A two-helix minibinder against a DUF1292 protein

The starting design is a 64-residue minibinder that lays two helices against a DUF1292 domain-containing protein from Enterococcus cecorum. All structures and binding effects described here are computed, not measured.

Target sequence: MMKMIEVFIKLVNDEIKDQTILKIYDHTGDLYRYTFDGKYKAFYDESDEELGGDFEISNKFLNYEAELIEPIPKEYQLRLYEEDDLSYVVRSSYNSDFNYDLGSKMELCEFTTKFTQEEIDNDGFLKFVEKHGIKEEVEENETD

Starting design: QSPEEAEFARALLRLLQRHFDRREERFERLAKESGNAKELRRSFEAWKRRYEKLRQRLLEALAQ

Folding the sequences together gives this model.
Amino acid sequence: MMKMIEVFIKLVNDEIKDQTILKIYDHTGDLYRYTFDGKYKAFYDESDEELGGDFEISNKFLNYEAELIEPIPKEYQLRLYEEDDLSYVVRSSYNSDFNYDLGSKMELCEFTTKFTQEEIDNDGFLKFVEKHGIKEEVEENETD
Amino acid sequence: QSPEEAEFARALLRLLQRHFDRREERFERLAKESGNAKELRRSFEAWKRRYEKLRQRLLEALAQ
């Protein structure tokens, strides 16, 4: 939990990610919810009204409790070439010097196939595969 | 190329060779069990061409 003034400090410093959810709790405990639009660098509620229409900027408002909820990081799967559903990079939980193999994109209990961009950037082998293979974005919502 | 990238390319080539061996074995098994051996062979040969393109690209990366 932070105060609204701290949210504005993060906003001024360009530290708020696109689609971050802002929850504001007023003095009565009522909850107001906004989503950050990275294109306009502003918070909008569910009715597309910008933050500031519902509140006067005051010492009282700046001291309201607030919460910033970042979006779940996008995940990716790496495959060596198209049209080969068994060429996905998998990481084993087996503890060895090199724990990668190729296989199906389906995650089993001991294999990982989904990686965030941060994980890829911090692993030299994954970054090498990203350079020479195909990076696919994992859909957040499964299609029916 | 850096020594780390060369090592990663060699590691990937080892994984690719193992992957090829698995796919060839699978193809041979399926071709014996199926009445569509000709179609399976055509699909496997198309897959082999893609495999060879990637393998050559990695070998070129090692040569630099």
């Amino acid at each position: 939990m932070m105060k609204m003034i701290e949210v504005f400090i993060k906003l001024v410093n360009d530290e708020i990610k696109d689609q971050t959810i802002l929850k504001i709790y007023d003095h009565t405990g009522d909850l107001y919810r906004y989503t950050f639009d990275g294109k306009y660098k502003a918070f909008y509620d569910e009715s597309d009204e910008e933050l500031g229409g519902d509140f006067e900027i005051s010492n009282k408002f700046l001291n309201y409790e607030a919460e910033l909820i970042e979006p779940i990081p996008k995940e990716y799967q790496l495959r060596l070439y198209e049209e080969d559903d068994l060429s996905y990079v998998v990481r084993s939980s087996y503890n060895s010097d090199f724990n990668y193999d190729l296989g199906s994109k389906m995650e089993l209990c001991e294999f990982t196939t989904k990686f965030t961009q941060e994980e890829i950037d911090n692993d030299g082998f994954l970054k090498f595969v990203e350079k020479h293979g195909i990076k696919e974005e994992v859909e957040e919502n499964e299609t029916d | 190329q850096s020594p780390e990238e060369a090592e990663f390319a060699r590691a990937l080539l080892r994984l690719l060779q193992r992957h090829f061996d698995r796919r060839e074995e699978r193809f041979e098994r399926l071709a014996k069990e199926s009445g569509n051996a000709k179609e399976l062979r055509r699909s496997f040969e198309a897959w082999k061409r893609r495999y060879e393109k990637l393998r050559q690209r990695l070998l070129e990366a090692l040569a630099q």

The binder's first helix supplies most of the interface. Its F8, A9 and L12 gather around a helical patch of the target that includes F125 and F128, with E5 nearby in a salt bridge to target K131. Binder A11 rests on target F98, L15 on the strand from Y100 to L102, and L16 on L80. Farther along, binder R18 and R22 pair with target D101, while H19 and R23 engage D84. From the second helix, W47, R50 and L54 meet the target loop spanning L80 to D84, and R57 and L58 reach target H132 and F128, respectively.

Trial 1 changes R to K at position 18, in the first helix. With this mutation, predicted binding stays about level. Arginine forms a salt bridge with target D101, and lysine forms it too, which suggests that either positive group can serve this aspartate. The starting design remains the running best.

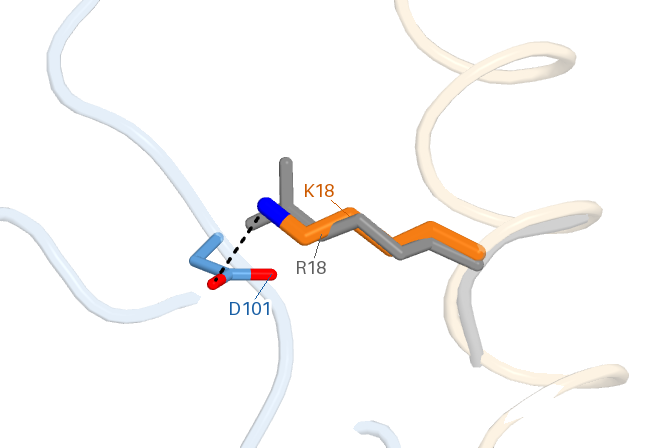
R to K at position 18 beside target D101, with the old side chain in gray, the new one in orange and the target in blue. Each close-up shows one of several predicted models, with close polar atoms joined by dashes; the discussion ignores those that don't recur across predictions.

Trial 2 changes F to I at position 8, early in the first helix. What this produces is much weaker predicted binding. The phenylalanine lies against target G124, F125 and F128, whereas the variant cannot be placed reliably on the target. Isoleucine branches close to the backbone and may fit poorly where a flat ring can lie over a glycine. The mutation is dropped.

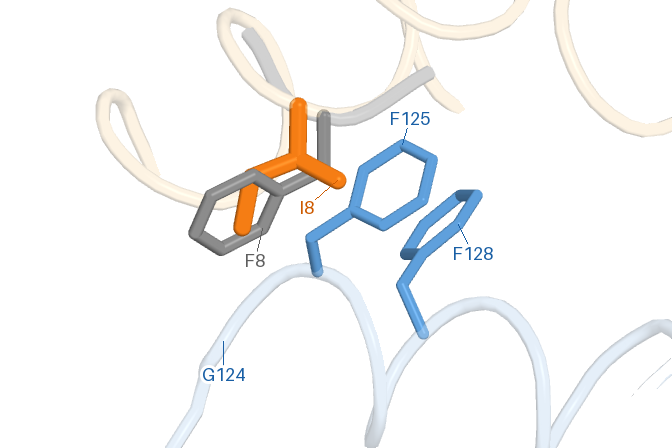
F to I at position 8, with target G124, F125 and F128.

Trial 3 combines A to F at position 9, L to D at position 16 and R to H at position 18, all in the first helix. Compared with the running best, its modelled binding is far worse. The original residues contact target F128, L80 and D101, respectively, and the variant has no dependable bound arrangement. Crowding at 9, a charge against a hydrophobic surface at 16 and a lost salt bridge at 18 are all plausible causes, but the trial cannot separate them. None is kept.

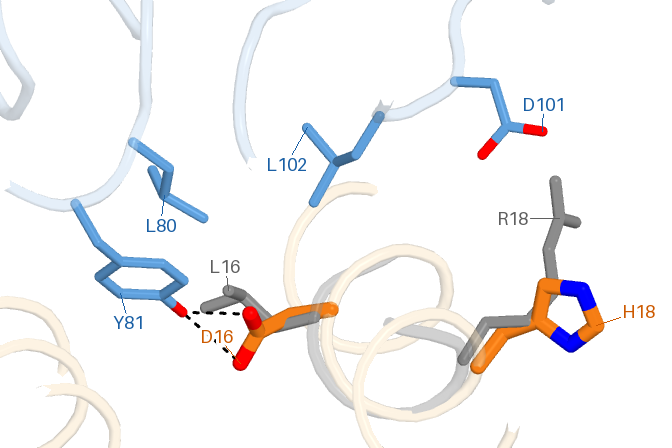
L to D at position 16 and R to H at position 18, with target L80, Y81, D101 and L102.

Trial 4, Y to N at position 51 in the second helix, appears inconsequential for predicted binding. The tyrosine only grazes target Y81. Asparagine rests against that residue and hydrogen bonds to it, but binder W47 stops packing on the same ring. The gain and loss may cancel, and the running best is unchanged.

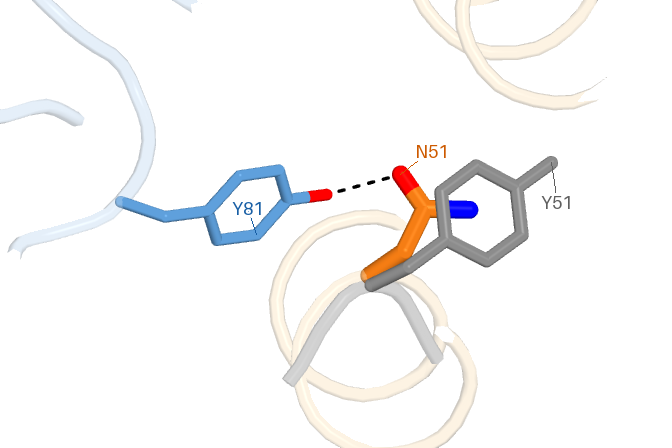
Y to N at position 51, with target Y81.

Trial 5, R to Y at position 18, is a loss for predicted binding. Tyrosine gives up the salt bridge to target D101 and finds no lasting contact in its place. Its neighbours change too: binder R22 loses its own bridge to D101, and H19 leaves target D84 and L86 to hydrogen bond with D101. A neutral ring seems a poor substitute for a positive charge here, so arginine stays.

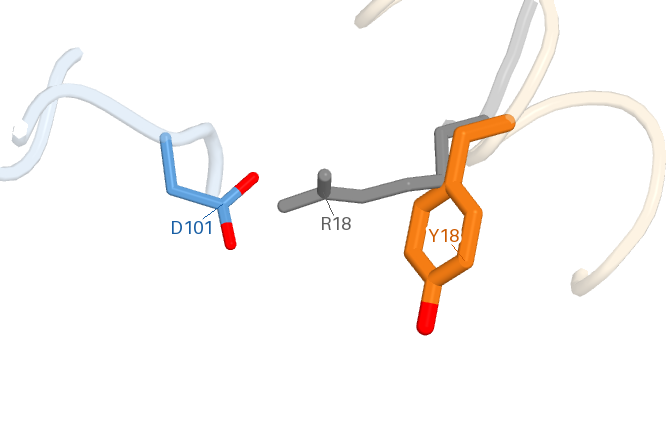
R to Y at position 18, with target D101.

Trial 6 changes W to L at position 47, in the second helix. Next to the running best, this variant is predicted to bind worse. Tryptophan both packs against and hydrogen bonds to target Y81 and D84, while leucine retains only the packing on D84. A smaller side chain with no hydrogen bond donor probably offers too little to this polar loop. Tryptophan is retained.

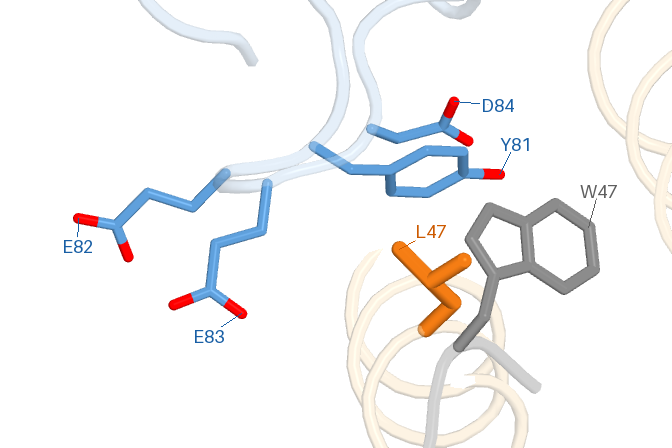
W to L at position 47, with target Y81, E82, E83 and D84.

Trial 7 changes R to F at position 18. With this mutation, predicted binding goes down. The salt bridge to target D101 disappears, the ring makes no stable contact, and binder R50 no longer leans on target Y81. Since lysine is tolerated and both aromatic residues fall short, positive charge is the likely requirement at this position. The starting design still stands.

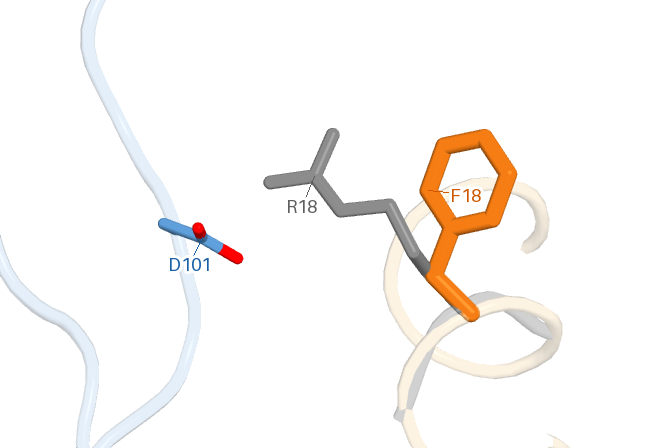
R to F at position 18, with target D101.

Trial 8 combines E to W at position 5, F to N at position 8 and R to N at position 22, along the first helix. Together they produce weaker predicted binding. Position 5 trades its salt bridge with target K131 for packing on F128. Binder N8 still meets target F125 and F128 and hydrogen bonds to the backbone of G124, while N22 loses the arginine's hold on target D101 and L102. Elsewhere, binder A11 reaches target F125 and R50 adds a backbone hydrogen bond with Y81, but W47 loses its packing on Y81 and R57 its bond to H132. The lost charge pairs may matter, though no single mutation can be blamed. The set is discarded, yet it fares less badly than isoleucine alone at 8, so loss of the ring may not fully explain trial 2.

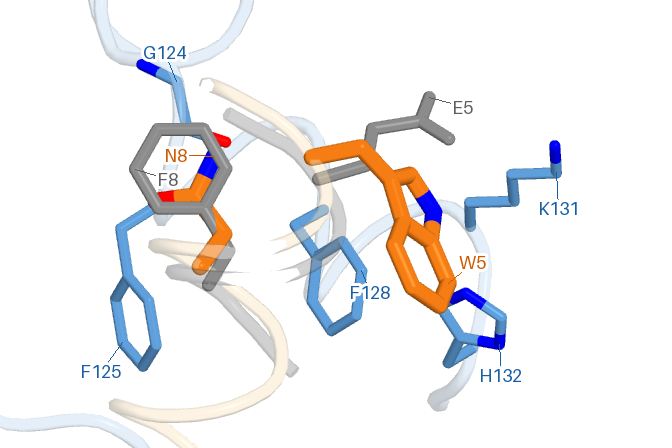
F to N at position 8 and E to W at position 5, with target G124, F125, F128 and K131.

Trial 9 changes H to D at position 19, in the first helix. Set against the running best, its computed binding is better. Histidine hydrogen bonds to target D84 and touches L86 and L102, and aspartate keeps only the contact with L102. Around it, binder R23 gains a hydrogen bond to the backbone of target L86 and A11 settles against F125, while W47 loses its packing on D84. The contacts of the aspartate itself do not explain the gain, although a shorter side chain may let its neighbours seat more favorably. This variant becomes the running best.

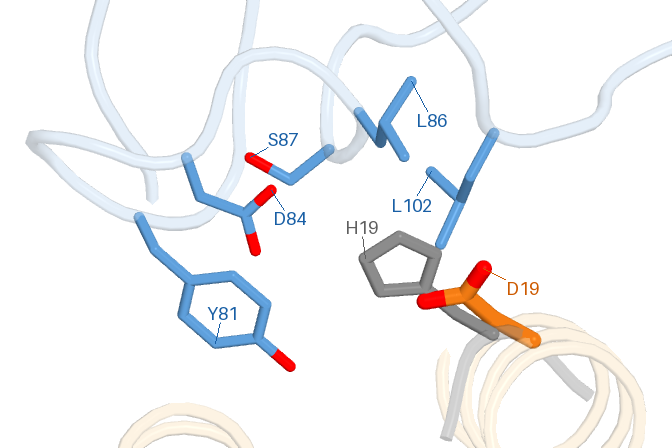
H to D at position 19, with target D84, L86, S87 and L102.

Trial 10, L to K at position 16, appears severely detrimental to predicted binding. Leucine sits against target L80, and with lysine the complex can no longer be modelled with confidence. The likely difficulty is burying a charge at a hydrophobic contact, even with acidic target residues nearby. That would also fit the aspartate in trial 3, although it came with other mutations. Leucine stays.

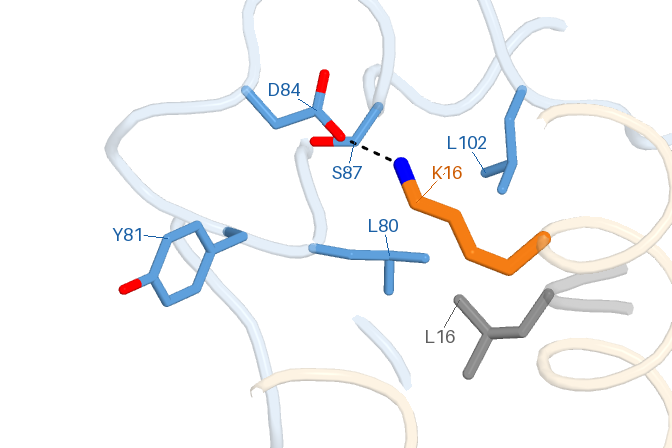
L to K at position 16, with target L80, Y81, D84 and L102.

Trial 11 combines L to Y at position 15, R to M at position 22 and W to H at position 47. The set is a large loss for predicted binding. In the running best, L15 nestles among target F98, Y100, D101, L102 and F125, R22 holds D101 and the backbone of L102, and W47 hydrogen bonds to D84. The variant's placement is too uncertain for new contacts to be read. Tyrosine may be too bulky for its site, and methionine cannot form a salt bridge, but each mutation's share is unknown. All are dropped.

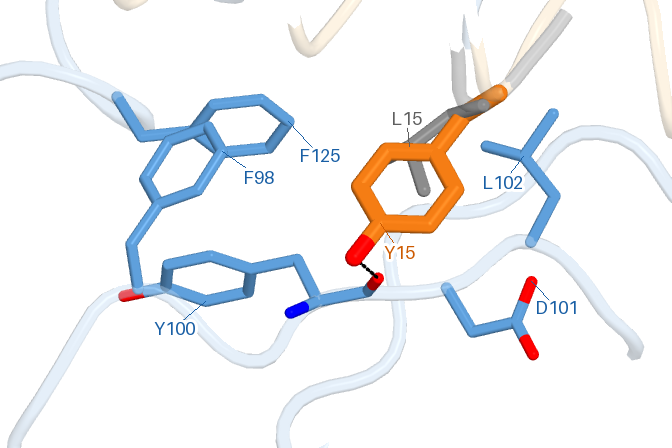
L to Y at position 15, with target F98, Y100, D101, L102 and F125.

Trial 12 combines F to N at position 8, R to K at position 18 and R to W at position 23. Beside the running best, this variant is expected to bind far worse. No trustworthy complex emerges. The mutations remove the ring that lies on target G124, F125 and F128, along with the arginine that links target D84 and the backbone of L86. Lysine at 18 preserves the bridge to D101 when tried alone in the starting design, so suspicion falls more on positions 8 and 23. The running best is unchanged.

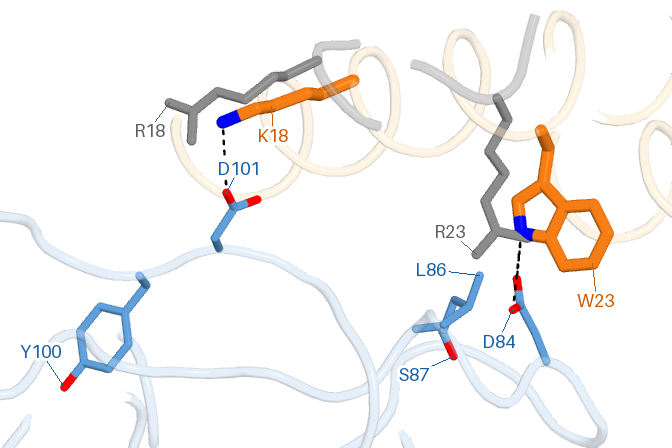
R to W at position 23 and R to K at position 18, with target D84, L86, Y100 and D101.

Trial 13 combines A to Q at position 11 and L to I at position 15, in the first helix, with L to F at position 54, in the second. With these mutations, predicted binding goes up. Binder Q11 and I15 both let go of target F98 but stay on F125, and I15 still covers Y100, D101 and L102. F54 keeps the leucine's contacts with target L80 and Y81 and extends to H132, while binder R50 gains a hydrogen bond to the backbone of target E83. The larger ring may help by spanning the target's loop and helix, but the gain belongs to the set as a whole. All three mutations join D19 in the running best.

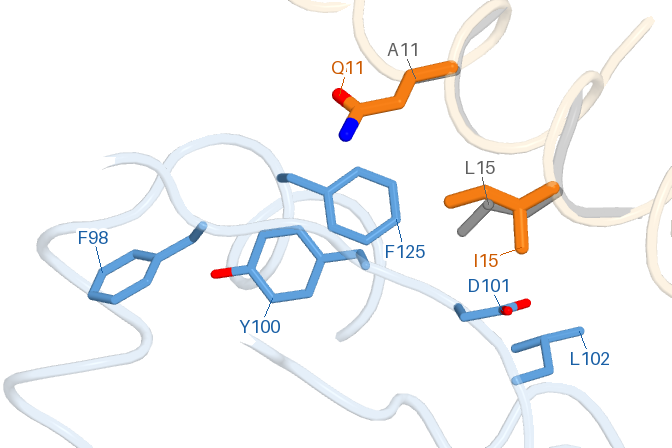
L to I at position 15 and A to Q at position 11, with target F98, Y100, D101, L102 and F125.

Trial 14 changes E to D at position 5. What results is essentially unaltered predicted binding. Both acids lie against target F128 and form a salt bridge with K131, so the shorter side chain apparently has enough reach. The running best keeps glutamate.

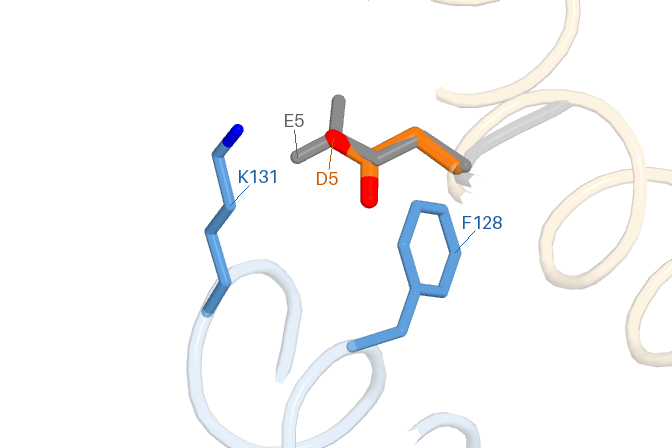
E to D at position 5, with target F128 and K131.

Trial 15 changes R to Q at position 57, late in the second helix. Weighed against the running best, its modelled binding is about equivalent. Arginine hydrogen bonds to the backbone of target H132. Glutamine merely brushes that residue, but binder L58 now packs against it, which may compensate. The mutation is not carried forward.

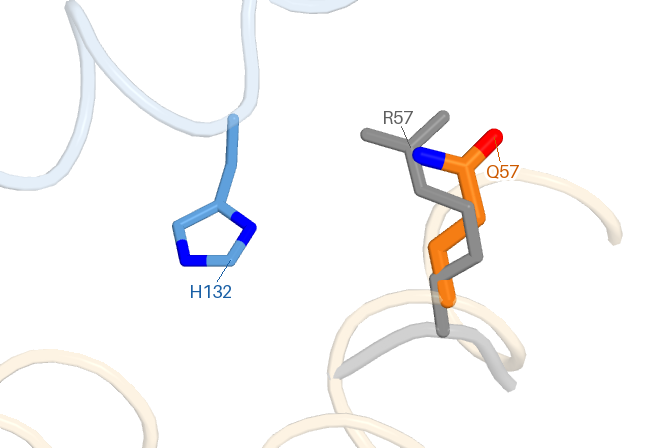
R to Q at position 57, with target H132.

Trial 16 combines E to D at position 5 with two mutations in the second helix, K to Q at position 38 and Y to F at position 51. The set appears to matter little for predicted binding. Binder D5 again preserves the contacts with target F128 and K131. Position 38 has no persistent target contact in either form, and either ring at 51 only skims target Y81. The interface is scarcely altered, and the running best stays as it is.

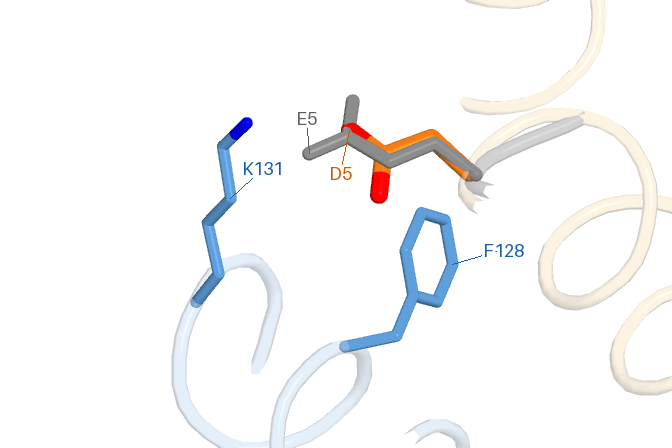
E to D at position 5, shown beside target F128 and K131.

Trial 17, L to T at position 12 in the first helix, is a setback for predicted binding. Leucine fills the space among target L80, F125 and F128, whereas threonine hardly reaches them. A shorter, more polar side chain probably leaves this hydrophobic site underfilled. Leucine is retained.

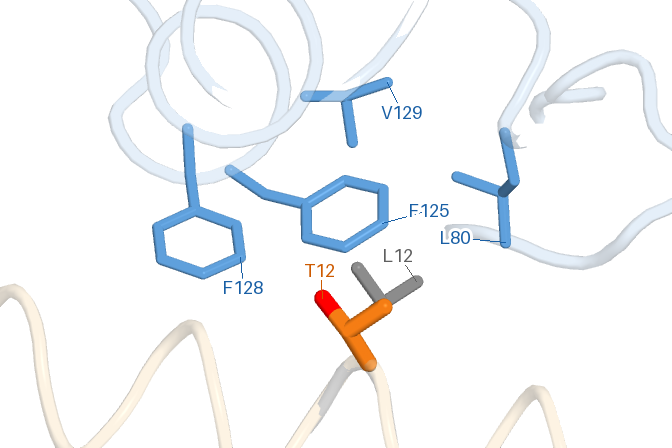
L to T at position 12, with target L80, F125, F128 and V129.

Trial 18 changes R to D at position 26, farther along the first helix. Next to the running best, this variant is predicted to bind about equally well. Arginine makes only glancing contact with target L86, and aspartate makes none that persists. The position seems peripheral enough to tolerate a reversal of charge. The mutation is not adopted.

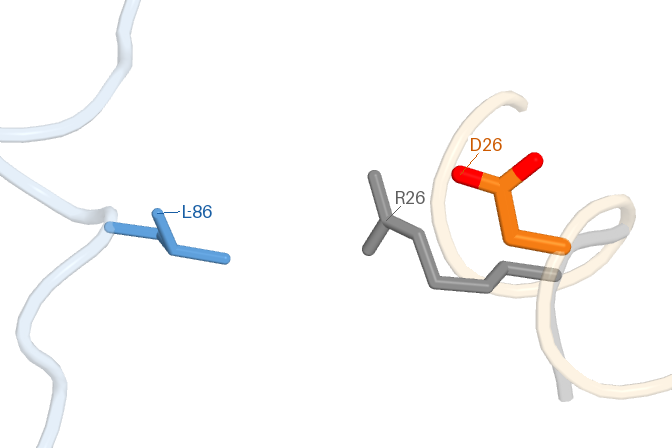
R to D at position 26, with target L86.

The best design overall is the one from trial 13, carrying A to Q at position 11, L to I at position 15, H to D at position 19 and L to F at position 54. It is predicted to bind far better than the starting design, and its interface is modelled with confidence.

Final design: QSPEEAEFARQLLRILQRDFDRREERFERLAKESGNAKELRRSFEAWKRRYEKFRQRLLEALAQ

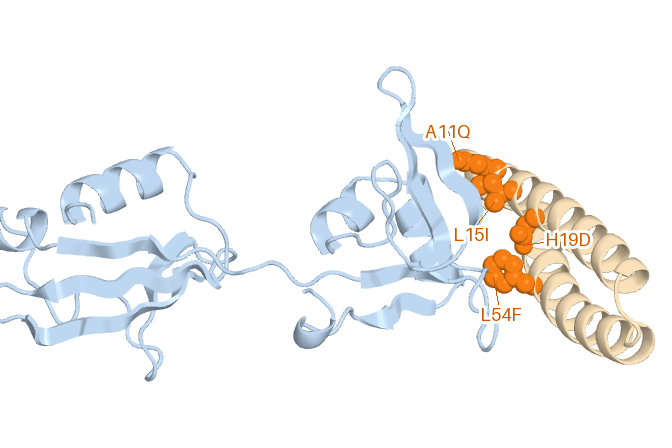
The whole final complex, with the target in pale blue, the binder in pale orange and the side chains that differ from the start as orange spheres.

Against this target, the predictions favor a well-filled hydrophobic centre. Binder F8 lies over target G124, F125 and F128, L12 reaches L80 and both phenylalanines, and L16 adds to the cover on L80. The best design extends this centre with an aliphatic I15 on the target strand, Q11 on F125 and an aromatic F54 between Y81 and H132, although these are supported only as a group.

Around the centre, the predictions favor polar partners for the target's charges. Position 18 calls for arginine or lysine facing target D101, and tryptophan at 47, which hydrogen bonds to D84, is preferred to leucine. Binder R22 and R23 also pair with those aspartates, though neither is tested alone, and aspartate does better than histidine at 19. Either acid serves at 5, and positions 26, 38, 51 and 57 tolerate the substitutions tried. The changes to avoid are isoleucine at 8, a small polar residue at 12, a charge at 16 and a neutral aromatic ring at 18.